The nanobody covered a patch of metalloproteinase inhibitor 4 in which hydrophobic side chains on β-strands were bordered by loops bearing polar residues and cysteines. All structures and outcomes were computed rather than measured, with each mutation's effect inferred from how a model rated the predicted interface.

Target sequence: MPWSPLDALSWALVLRLLALLRPPGLGEACTCAPAHPQQHVCHSALVIRAKISSEKVVPASEDPTDTQKLIRYEIKQIKMFKGFEKAKDVQYVYTPFDSSLCGVKLETNSQKQYLLTGQILSDGKVFIHLCNYIEPWEDLSWVQRESLNHHYHQNCGCQITTCYAVPCTISAPNECLWTDWLLERKLYGYQAQHYVCMKHVDGICTWYRGHLHLRKEYVDIIQP

Starting nanobody sequence: EVQLLESGGGEVQPGGSLRLSCAASGFTFGLSLMSWYRQAPGKQREWVSTISISEDIQYAESVKGRFTISRDNAKNTLYLQMSSLRAEDTAVYYCAARDPAAGPWDDPREELYQYWGQGTLVTVKP

Structure prediction before any mutation:
Amino acid sequence: MPWSPLDALSWALVLRLLALLRPPGLGEACTCAPAHPQQHVCHSALVIRAKISSEKVVPASEDPTDTQKLIRYEIKQIKMFKGFEKAKDVQYVYTPFDSSLCGVKLETNSQKQYLLTGQILSDGKVFIHLCNYIEPWEDLSWVQRESLNHHYHQNCGCQITTCYAVPCTISAPNECLWTDWLLERKLYGYQAQHYVCMKHVDGICTWYRGHLHLRKEYVDIIQP
Amino acid sequence: EVQLLESGGGEVQPGGSLRLSCAASGFTFGLSLMSWYRQAPGKQREWVSTISISEDIQYAESVKGRFTISRDNAKNTLYLQMSSLRAEDTAVYYCAARDPAAGPWDDPREELYQYWGQGTLVTVKP
């Protein structure tokens, strides 16, 4: 097998041709559209705090020609923040087995607690994936933990727009600009951790820093 | 092989009704986000309606109150009940399916949809 410059050039050309023929999404990790934690809560049917007891691989459907698999996680629900009308006590959550279909890996049989957001299927199954907002509970800020009780879901009338580059300007009165990526080069930066986009009586939405607004009676008196 | 096969198109008088069906195979239908799109002659394809894996529903403003989207996961079938049809509803109607993880369920962007049907023609005669 010769080690000539011609062989290296031929392989480089082959690799370029293969890259050009690559189907969209093949060879890439699961790609998610970014969303602020408030948006995740607003768009999810279910928001819970839970521990994960065990896992089992199950078929995705009864159809024998459907080869998709799911991971069924058995959970112990600690608290439900959203979804009471459809699921009062969630025992199982399902996620795709394949990482290419955005399956999520959760640590089982431990003391680790998670915030889970997801959807409730028509058959009652709770479905989660990597592009939902799923975080270890210990990684959430105090503002996020408090906002899960009320502020996030009470303010779903606000729009949150991700800023990737300048210019990035408000185009509607109910819009908050999410600038963590622009200013900090990470999705879950300061605004994701400490701010809620809150709707006022006039329909205008603004960022509220929960830490400054939540704690004291005289802060509540100053703020309407 | 993934297939989406639309049916139920045809000619109808203004104010009339049609029911479109989309038979799906080759993927897990109950775990797919489903939409209808339409394309009038000489125009860009436009979003009509979406139904999520949780059966949350959105409609384009131009069809709200007149069209009803639904799904039957046992039959792997998506439906669009169209009523009070108008001349501007004349178009080829497409069934489309996407992974719910590709973005927010109510995002109407076409590039998020992985599978498309061949389309069925709806003509509303003047």
């Amino acid at each position: 097998m010769p080690w000539s410059p011609l062989d290296a050039l031929s392989w480089a050309l082959v690799l370029r041709l293969l890259a050009l023929l690559r189907p969209p999404g093949l060879g890439e990790a699961c790609t998610c559209a970014p969303a602020h934690p408030q948006q995740h809560v607003c768009h999810s049917a279910l928001v819970i705090r839970a521990k994960i007891s065990s896992e089992k691989v199950v078929p995705a459907s009864e159809d024998p020609t459907d080869t998709q698999k799911l991971i069924r996680y058995e959970i112990k629900q600690i608290k439900m923040f959203k979804g009471f009308e459809k699921a009062k006590d969630v025992q199982y959550v399902y996620t795709p087995f394949d990482s290419s279909l955005c399956g999520v890996k959760l640590e089982t049989n431990s003391q680790k607690q998670y915030l889970l957001t997801g959807q409730i299927l028509s058959d009652g199954k709770v479905f989660i994936h990597l592009c939902n907002y799923i975080e270890p509970w210990e990684d959430l800020s105090w503002v996020q933990r408090e906002s899960l009780n009320h502020h996030y879901h009470q303010n779903c009338g606000c729009q949150i727009t991700t800023c990737y580059a300048v210019p990035c300007t408000i185009s509607a009165p109910n819009e908050c600009l999410w600038t963590d990526w622009l200013l900090e080069r990470k999705l879950y930066g300061y605004q994701a951790q400490h701010y809620v986009c809150m709707k006022h009586v006039d329909g205008i939405c603004t960022w509220y820093r929960g830490h400054l607004h939540l704690r004291k009676e005289y802060v509540d008196i100053i703020q309407p | 092989e993934v297939q989406l096969l639309e049916s139920g198109g045809g000619e109808v008088q203004p104010g009339g009704s049609l029911r479109l069906s989309c038979a799906a195979s080759g993927f897990t239908f109950g775990l797919s986000l489903m939409s209808w799109y339409r394309q009038a002659p000489g125009k860009q394809r436009e979003w009509v309606s979406t139904i999520s894996i949780s059966e949350d529903i959105q409609y384009a403003e131009s069809v709200k109150g007149r069209f009803t989207i639904s799904r039957d996961n046992a039959k792997n079938t998506l439906y669009l009940q169209m009523s009070s049809l108008r001349a501007e509803d004349t178009a080829v109607y497409y069934c489309a399916a996407r992974d719910p993880a590709a973005g927010p369920w109510d995002d109407p962007r076409e590039e998020l949809y992985q599978y498309w049907g061949q389309g069925t023609l709806v003509t509303v005669k003047p």

Residues were numbered sequentially along each chain, not by an antibody scheme. In the starting design, which served as the first lead, binder L31 (CDR1) and I53 (CDR2) rested against target L121 and F127, and I53 also met target Q119. Binder S54 hydrogen-bonded to target Q119 and the backbone of I120. Among the surrounding loops, binder T28 hydrogen-bonded to target D66 and Q68, binder E55 and N73 contacted target S122, and binder A101 (CDR3) lay against target C102, H129 and C131.

## Mutant 1: A101S

A101S, in CDR3, caused a large predicted loss in binding. The alanine had nestled against target C102, H129 and C131, whereas the serine mutant could not be placed reliably. A hydroxyl group may have been too costly to bury there without a partner.

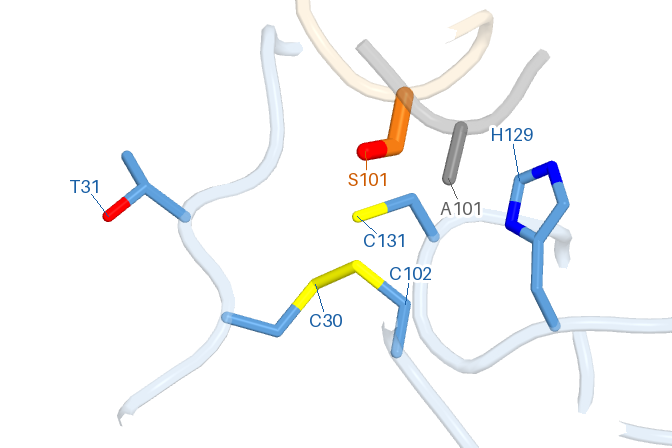
A101S is shown with the old side chain in gray, the new one in orange, and target C102, H129 and C131 among the blue residues. These views use one predicted model apiece and draw its polar contacts as dashes; a bond that most other predictions lack is treated as absent in the text.

## Mutant 2: D99N

Predicted binding was essentially unchanged by D99N in CDR3, and the starting design remained the current lead. The aspartate had only grazed target L101, while the asparagine hydrogen-bonded to that residue's backbone. An amide can donate hydrogen bonds that a carboxylate cannot, but this one brought no evident benefit.

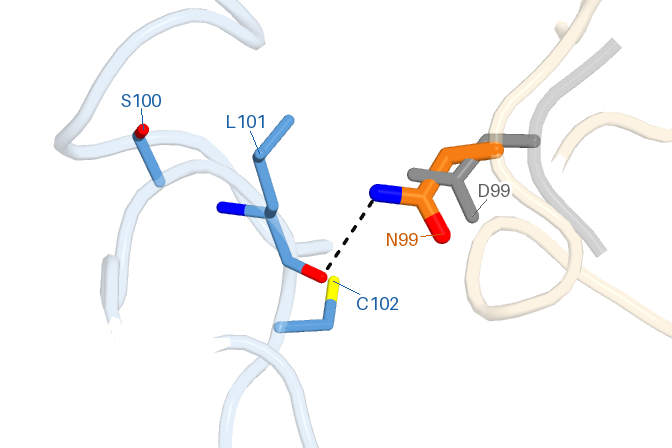
D99N is shown beside target S100, L101 and C102.

## Mutant 3: G30V

The modelled interface deteriorated with G30V in CDR1. Glycine had made marginal contact with target L121, and valine left the binding orientation uncertain. Valine branches close to the backbone and may have fitted this loop position poorly.

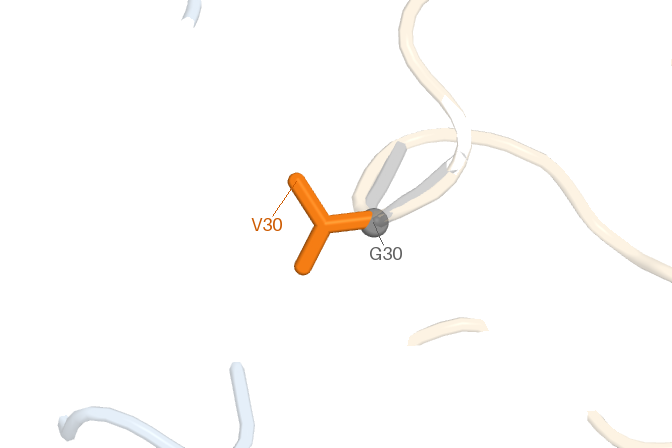
G30V is shown with no target residue close enough to be drawn.

## Mutant 4: E55D

E55D, in CDR2, gave a predicted gain and was carried forward in the current lead. Glutamate had leaned against target S122, whereas aspartate formed a hydrogen bond with it. Shortening the side chain by one methylene preserved the charge and probably positioned the carboxylate better for this polar loop residue.

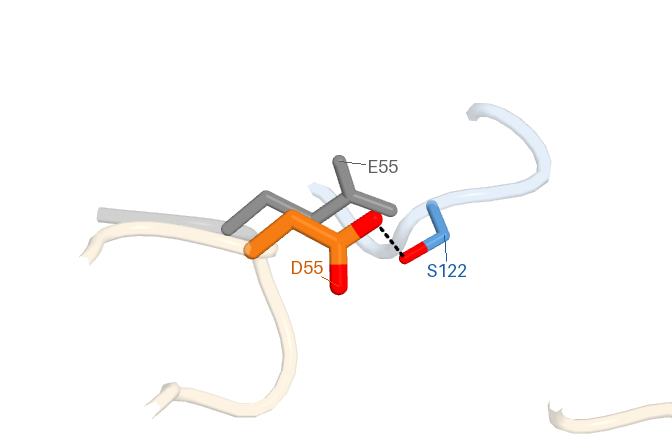
E55D is shown next to target S122.

## Mutant 5: A101G

With A101G, the nanobody was far less likely to bind, by the model, than the current lead. The packing of this CDR3 alanine against target C102, H129 and C131 gave way to an ill-defined complex. Glycine removes the methyl group and loosens the backbone, so together with the serine result this suggested a need for a small, nonpolar side chain.

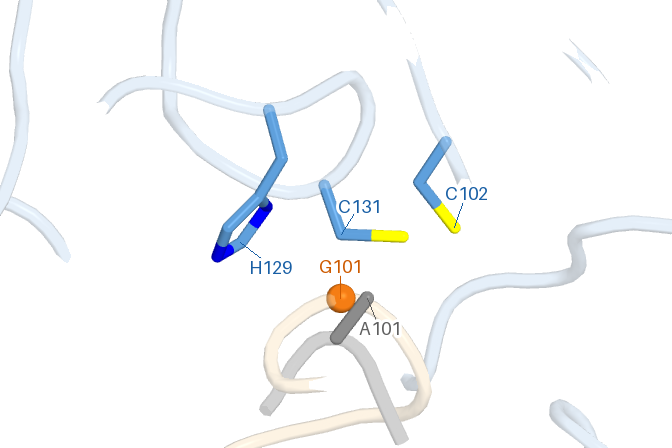
A101G is shown with target C102, H129 and C131.

## Mutant 6: S54Y

The CDR2 mutation S54Y was predicted to destabilize the complex severely. Serine had hydrogen-bonded to the backbone of target I120, and no dependable arrangement emerged with tyrosine. Although both residues carry a hydroxyl, the aromatic ring probably could not fit so close to the target strand.

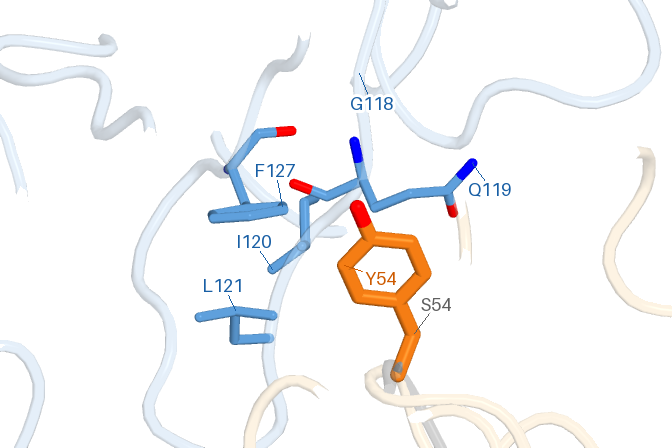
S54Y is overlaid on the earlier design's pose, near target Q119, I120, L121 and F127.

## Mutant 7: P108Y

P108Y, in CDR3, reduced predicted binding. Neither proline nor tyrosine touched the target consistently, so the contacts did not explain the result. Proline restricts backbone motion and may have helped to shape the loop.

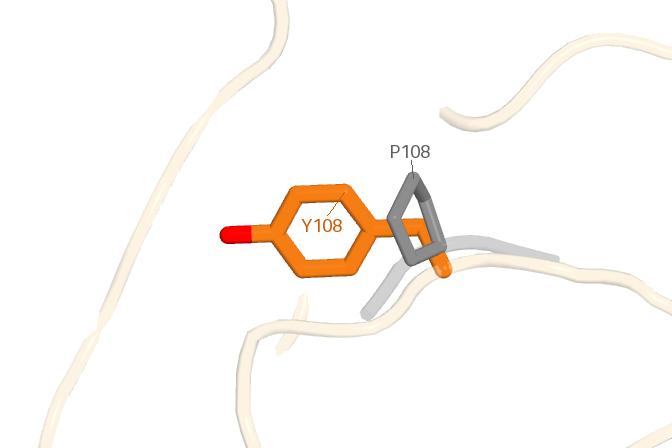
P108Y is shown with the old binder overlaid on the new pose and no target residue near enough to be drawn.

## Mutant 8: G30Y

The modelled interface improved with G30Y, which joined E55D in the current lead. In the preceding lead, this CDR1 glycine had no persistent contact with the target. Tyrosine packed against target A60 and L121 and hydrogen-bonded to the A60 backbone. Unlike valine, it offered a flat ring with a polar tip, apparently long enough to bridge the hydrophobic strand and a neighboring loop.

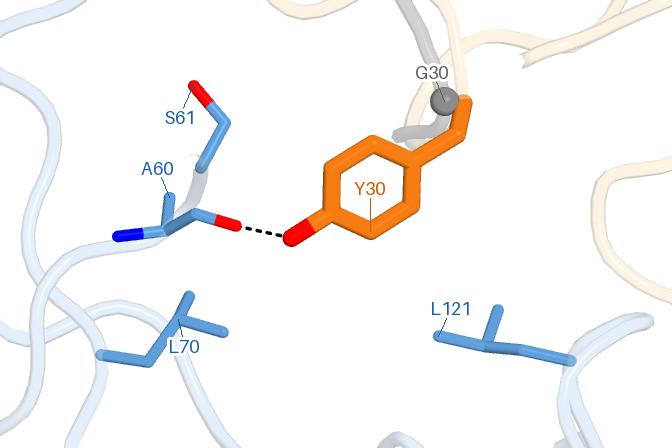
G30Y is shown with target A60, S61, L70 and L121.

## Mutant 9: L31F

A large predicted loss followed L31F in CDR1. Leucine had sat among target L70, L121 and F127, but the model found no convincing placement for the phenylalanine mutant. Because both side chains are hydrophobic, the larger, rigid ring was probably a poor match in shape.

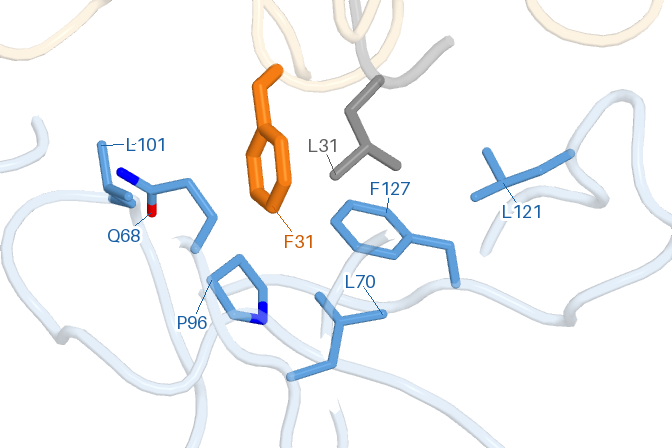
L31F is shown amid target residues including L70, L121 and F127.

## Mutant 10: W105L

Predicted binding was sharply reduced by W105L in CDR3. The tryptophan had made no sustained contact with the target, yet its replacement left the complex poorly defined. Direct contacts offered no explanation, although the indole may have supported the conformation of CDR3.

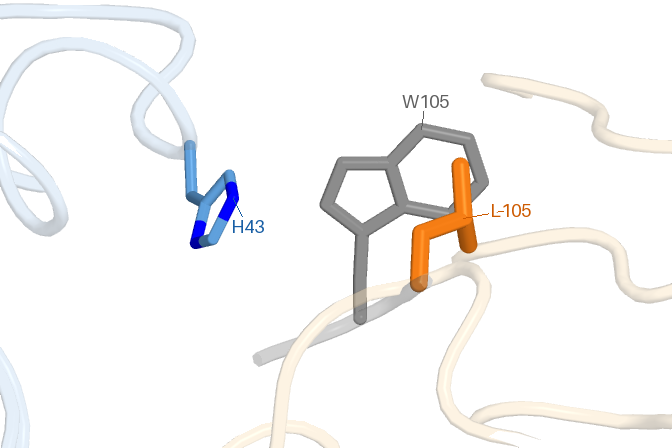
W105L is superimposed on the earlier design's pose, with target H43 drawn.

## Mutant 11: A102V

By the model, A102V made the nanobody less likely to bind. This CDR3 alanine had brushed target A33, and valine instead brushed target T31. Such faint contacts explained little, but the added bulk may have disturbed the fit of the adjacent binder residue, A101.

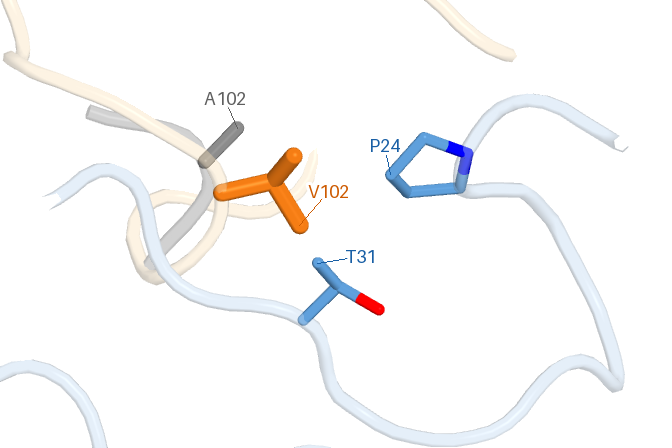
A102V is shown with target P24 and T31.

## Mutant 12: D99N

Introduced into the G30Y+E55D background, D99N improved predicted binding and became part of the current lead. The aspartate had lacked a stable target contact, and the asparagine only lightly touched target L101 and C102. Removing a charge near these residues may have helped, but the contacts did not reveal why the same mutation had been neutral in the starting design.

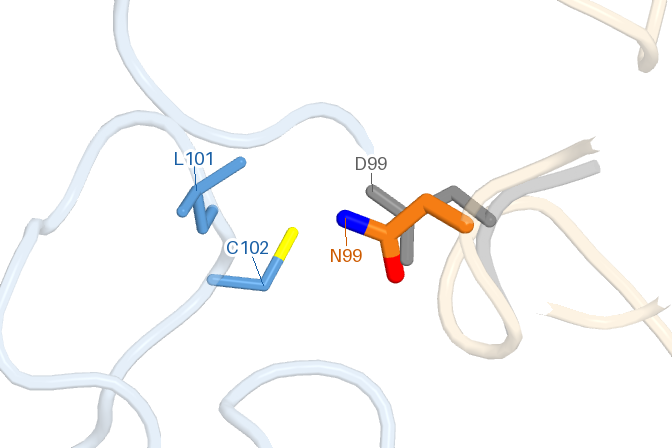
D99N is shown beside target L101 and C102.

## Mutant 13: S52D

S52D, in CDR2, left predicted binding about the same and was not retained. Serine had no regular contact with the target, and aspartate only just reached target Q119. The position seemed peripheral enough to accept a charge without profiting from it.

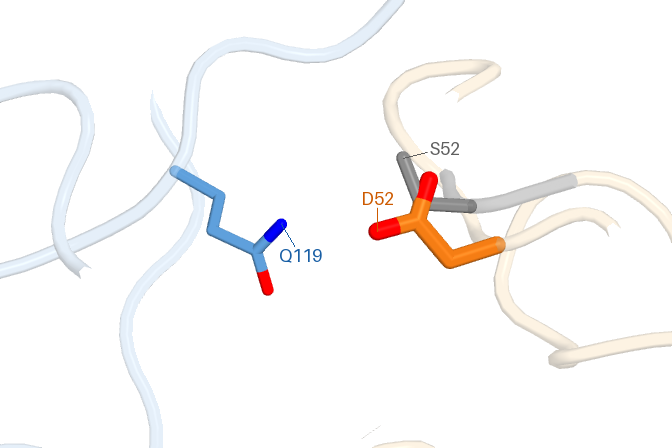
S52D is shown next to target Q119.

## Mutant 14: S54Y

When S54Y was added to G30Y+E55D+D99N, the modelled interface deteriorated greatly. As before, a complex with serine hydrogen-bonded to the backbone of target I120 was replaced by one of uncertain geometry. Recurrence in a second background supported the inference that space beside this strand was limited.

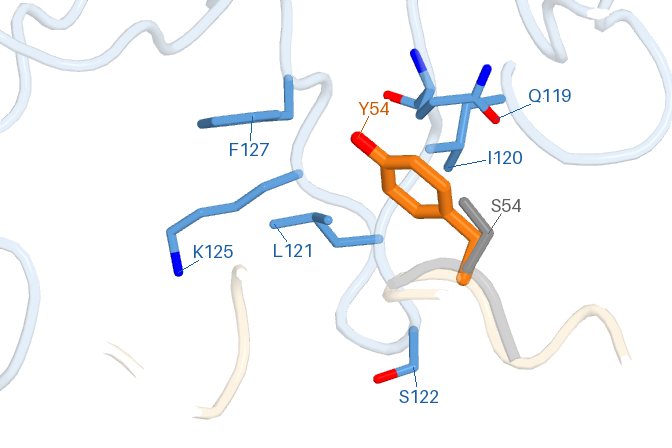
S54Y is overlaid on the earlier design's pose, near target residues including Q119, I120, L121 and S122.

## Mutant 15: Y30R

Y30R produced a large predicted loss relative to the current lead. Arginine kept a hydrogen bond to the backbone of target A60 but lost the tyrosine's packing against target A60 and L121. This implied that the benefit of tyrosine came largely from its ring, and that a flexible, charged side chain was a poor substitute beside a leucine.

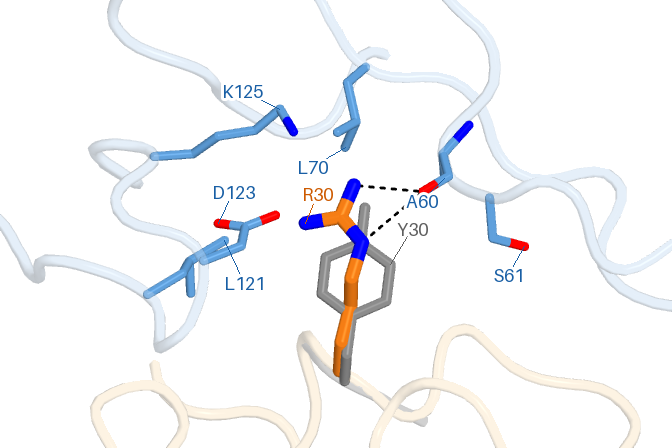
Y30R is shown with target residues including A60, S61, L70 and L121.

## Mutant 16: I53F

I53F, in CDR2, was predicted to destabilize the complex strongly. Isoleucine had pressed against target L121 and F127, whereas the mutant had no well-defined binding mode. As at binder position 31, an aromatic ring seemed unable to replace a branched aliphatic side chain on this surface.

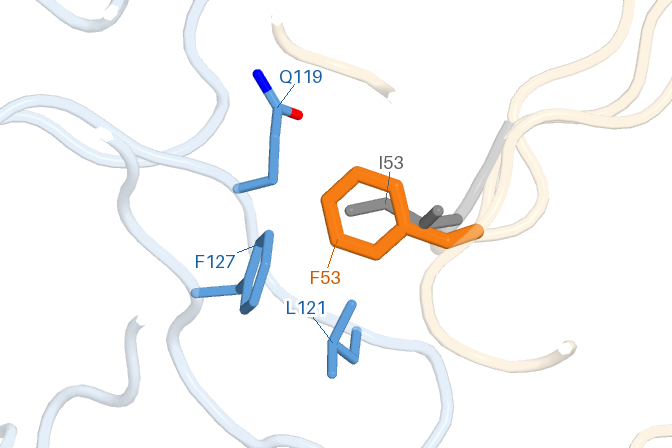
I53F is superimposed on the earlier design's pose, with target Q119, L121 and F127.

## Mutant 17: L31H

Predicted binding fell steeply with L31H in CDR1. Leucine had contacted target L70, L121 and F127, and the histidine mutant could not be positioned with confidence. A polar, planar imidazole probably matched neither the chemistry nor the shape of this hydrophobic cluster.

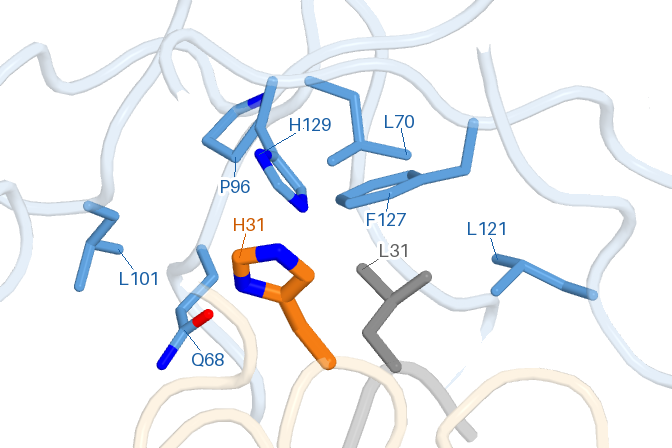
L31H is shown amid target residues including L70, L121 and F127.

## Final design and target preferences

The best design was mutant 12, which carried G30Y+E55D+D99N. By the model, it was far more likely to bind than the starting nanobody, although its interface was predicted with only moderate confidence.

Final nanobody sequence: EVQLLESGGGEVQPGGSLRLSCAASGFTFYLSLMSWYRQAPGKQREWVSTISISDDIQYAESVKGRFTISRDNAKNTLYLQMSSLRAEDTAVYYCAARNPAAGPWDDPREELYQYWGQGTLVTVKP

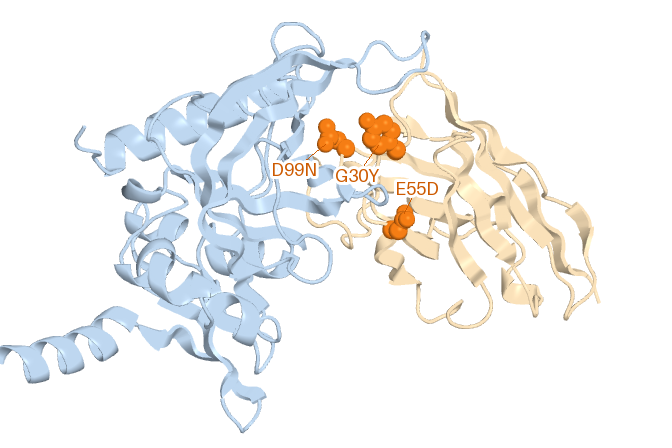
The whole final complex is shown with the target in pale blue, the binder in pale orange and the side chains that differ from the start as orange spheres.

The predictions favored a hydrophobic center in which binder L31 and I53 covered target L121 and F127 with branched aliphatic side chains, and L31 also reached target L70. A tyrosine at binder position 30 extended this packing to target A60. Small residues were preferred at two other binder positions: serine at 54, bonded to the backbone of target I120, and alanine at 101, against target C102, H129 and C131.

At the margins, the model preferred aspartate to glutamate at binder position 55, and asparagine at 99 once G30Y+E55D was present. Binder T28 hydrogen-bonded to target D66 and Q68, and binder P104 lay against target H43, but neither position was varied.

The predictions argued against the aromatic replacements tried at binder positions 31, 53 and 54, valine or arginine at 30, serine or glycine at 101, and valine at 102. They also favored keeping binder W105 and P108, which may have shaped CDR3 without consistently touching the target.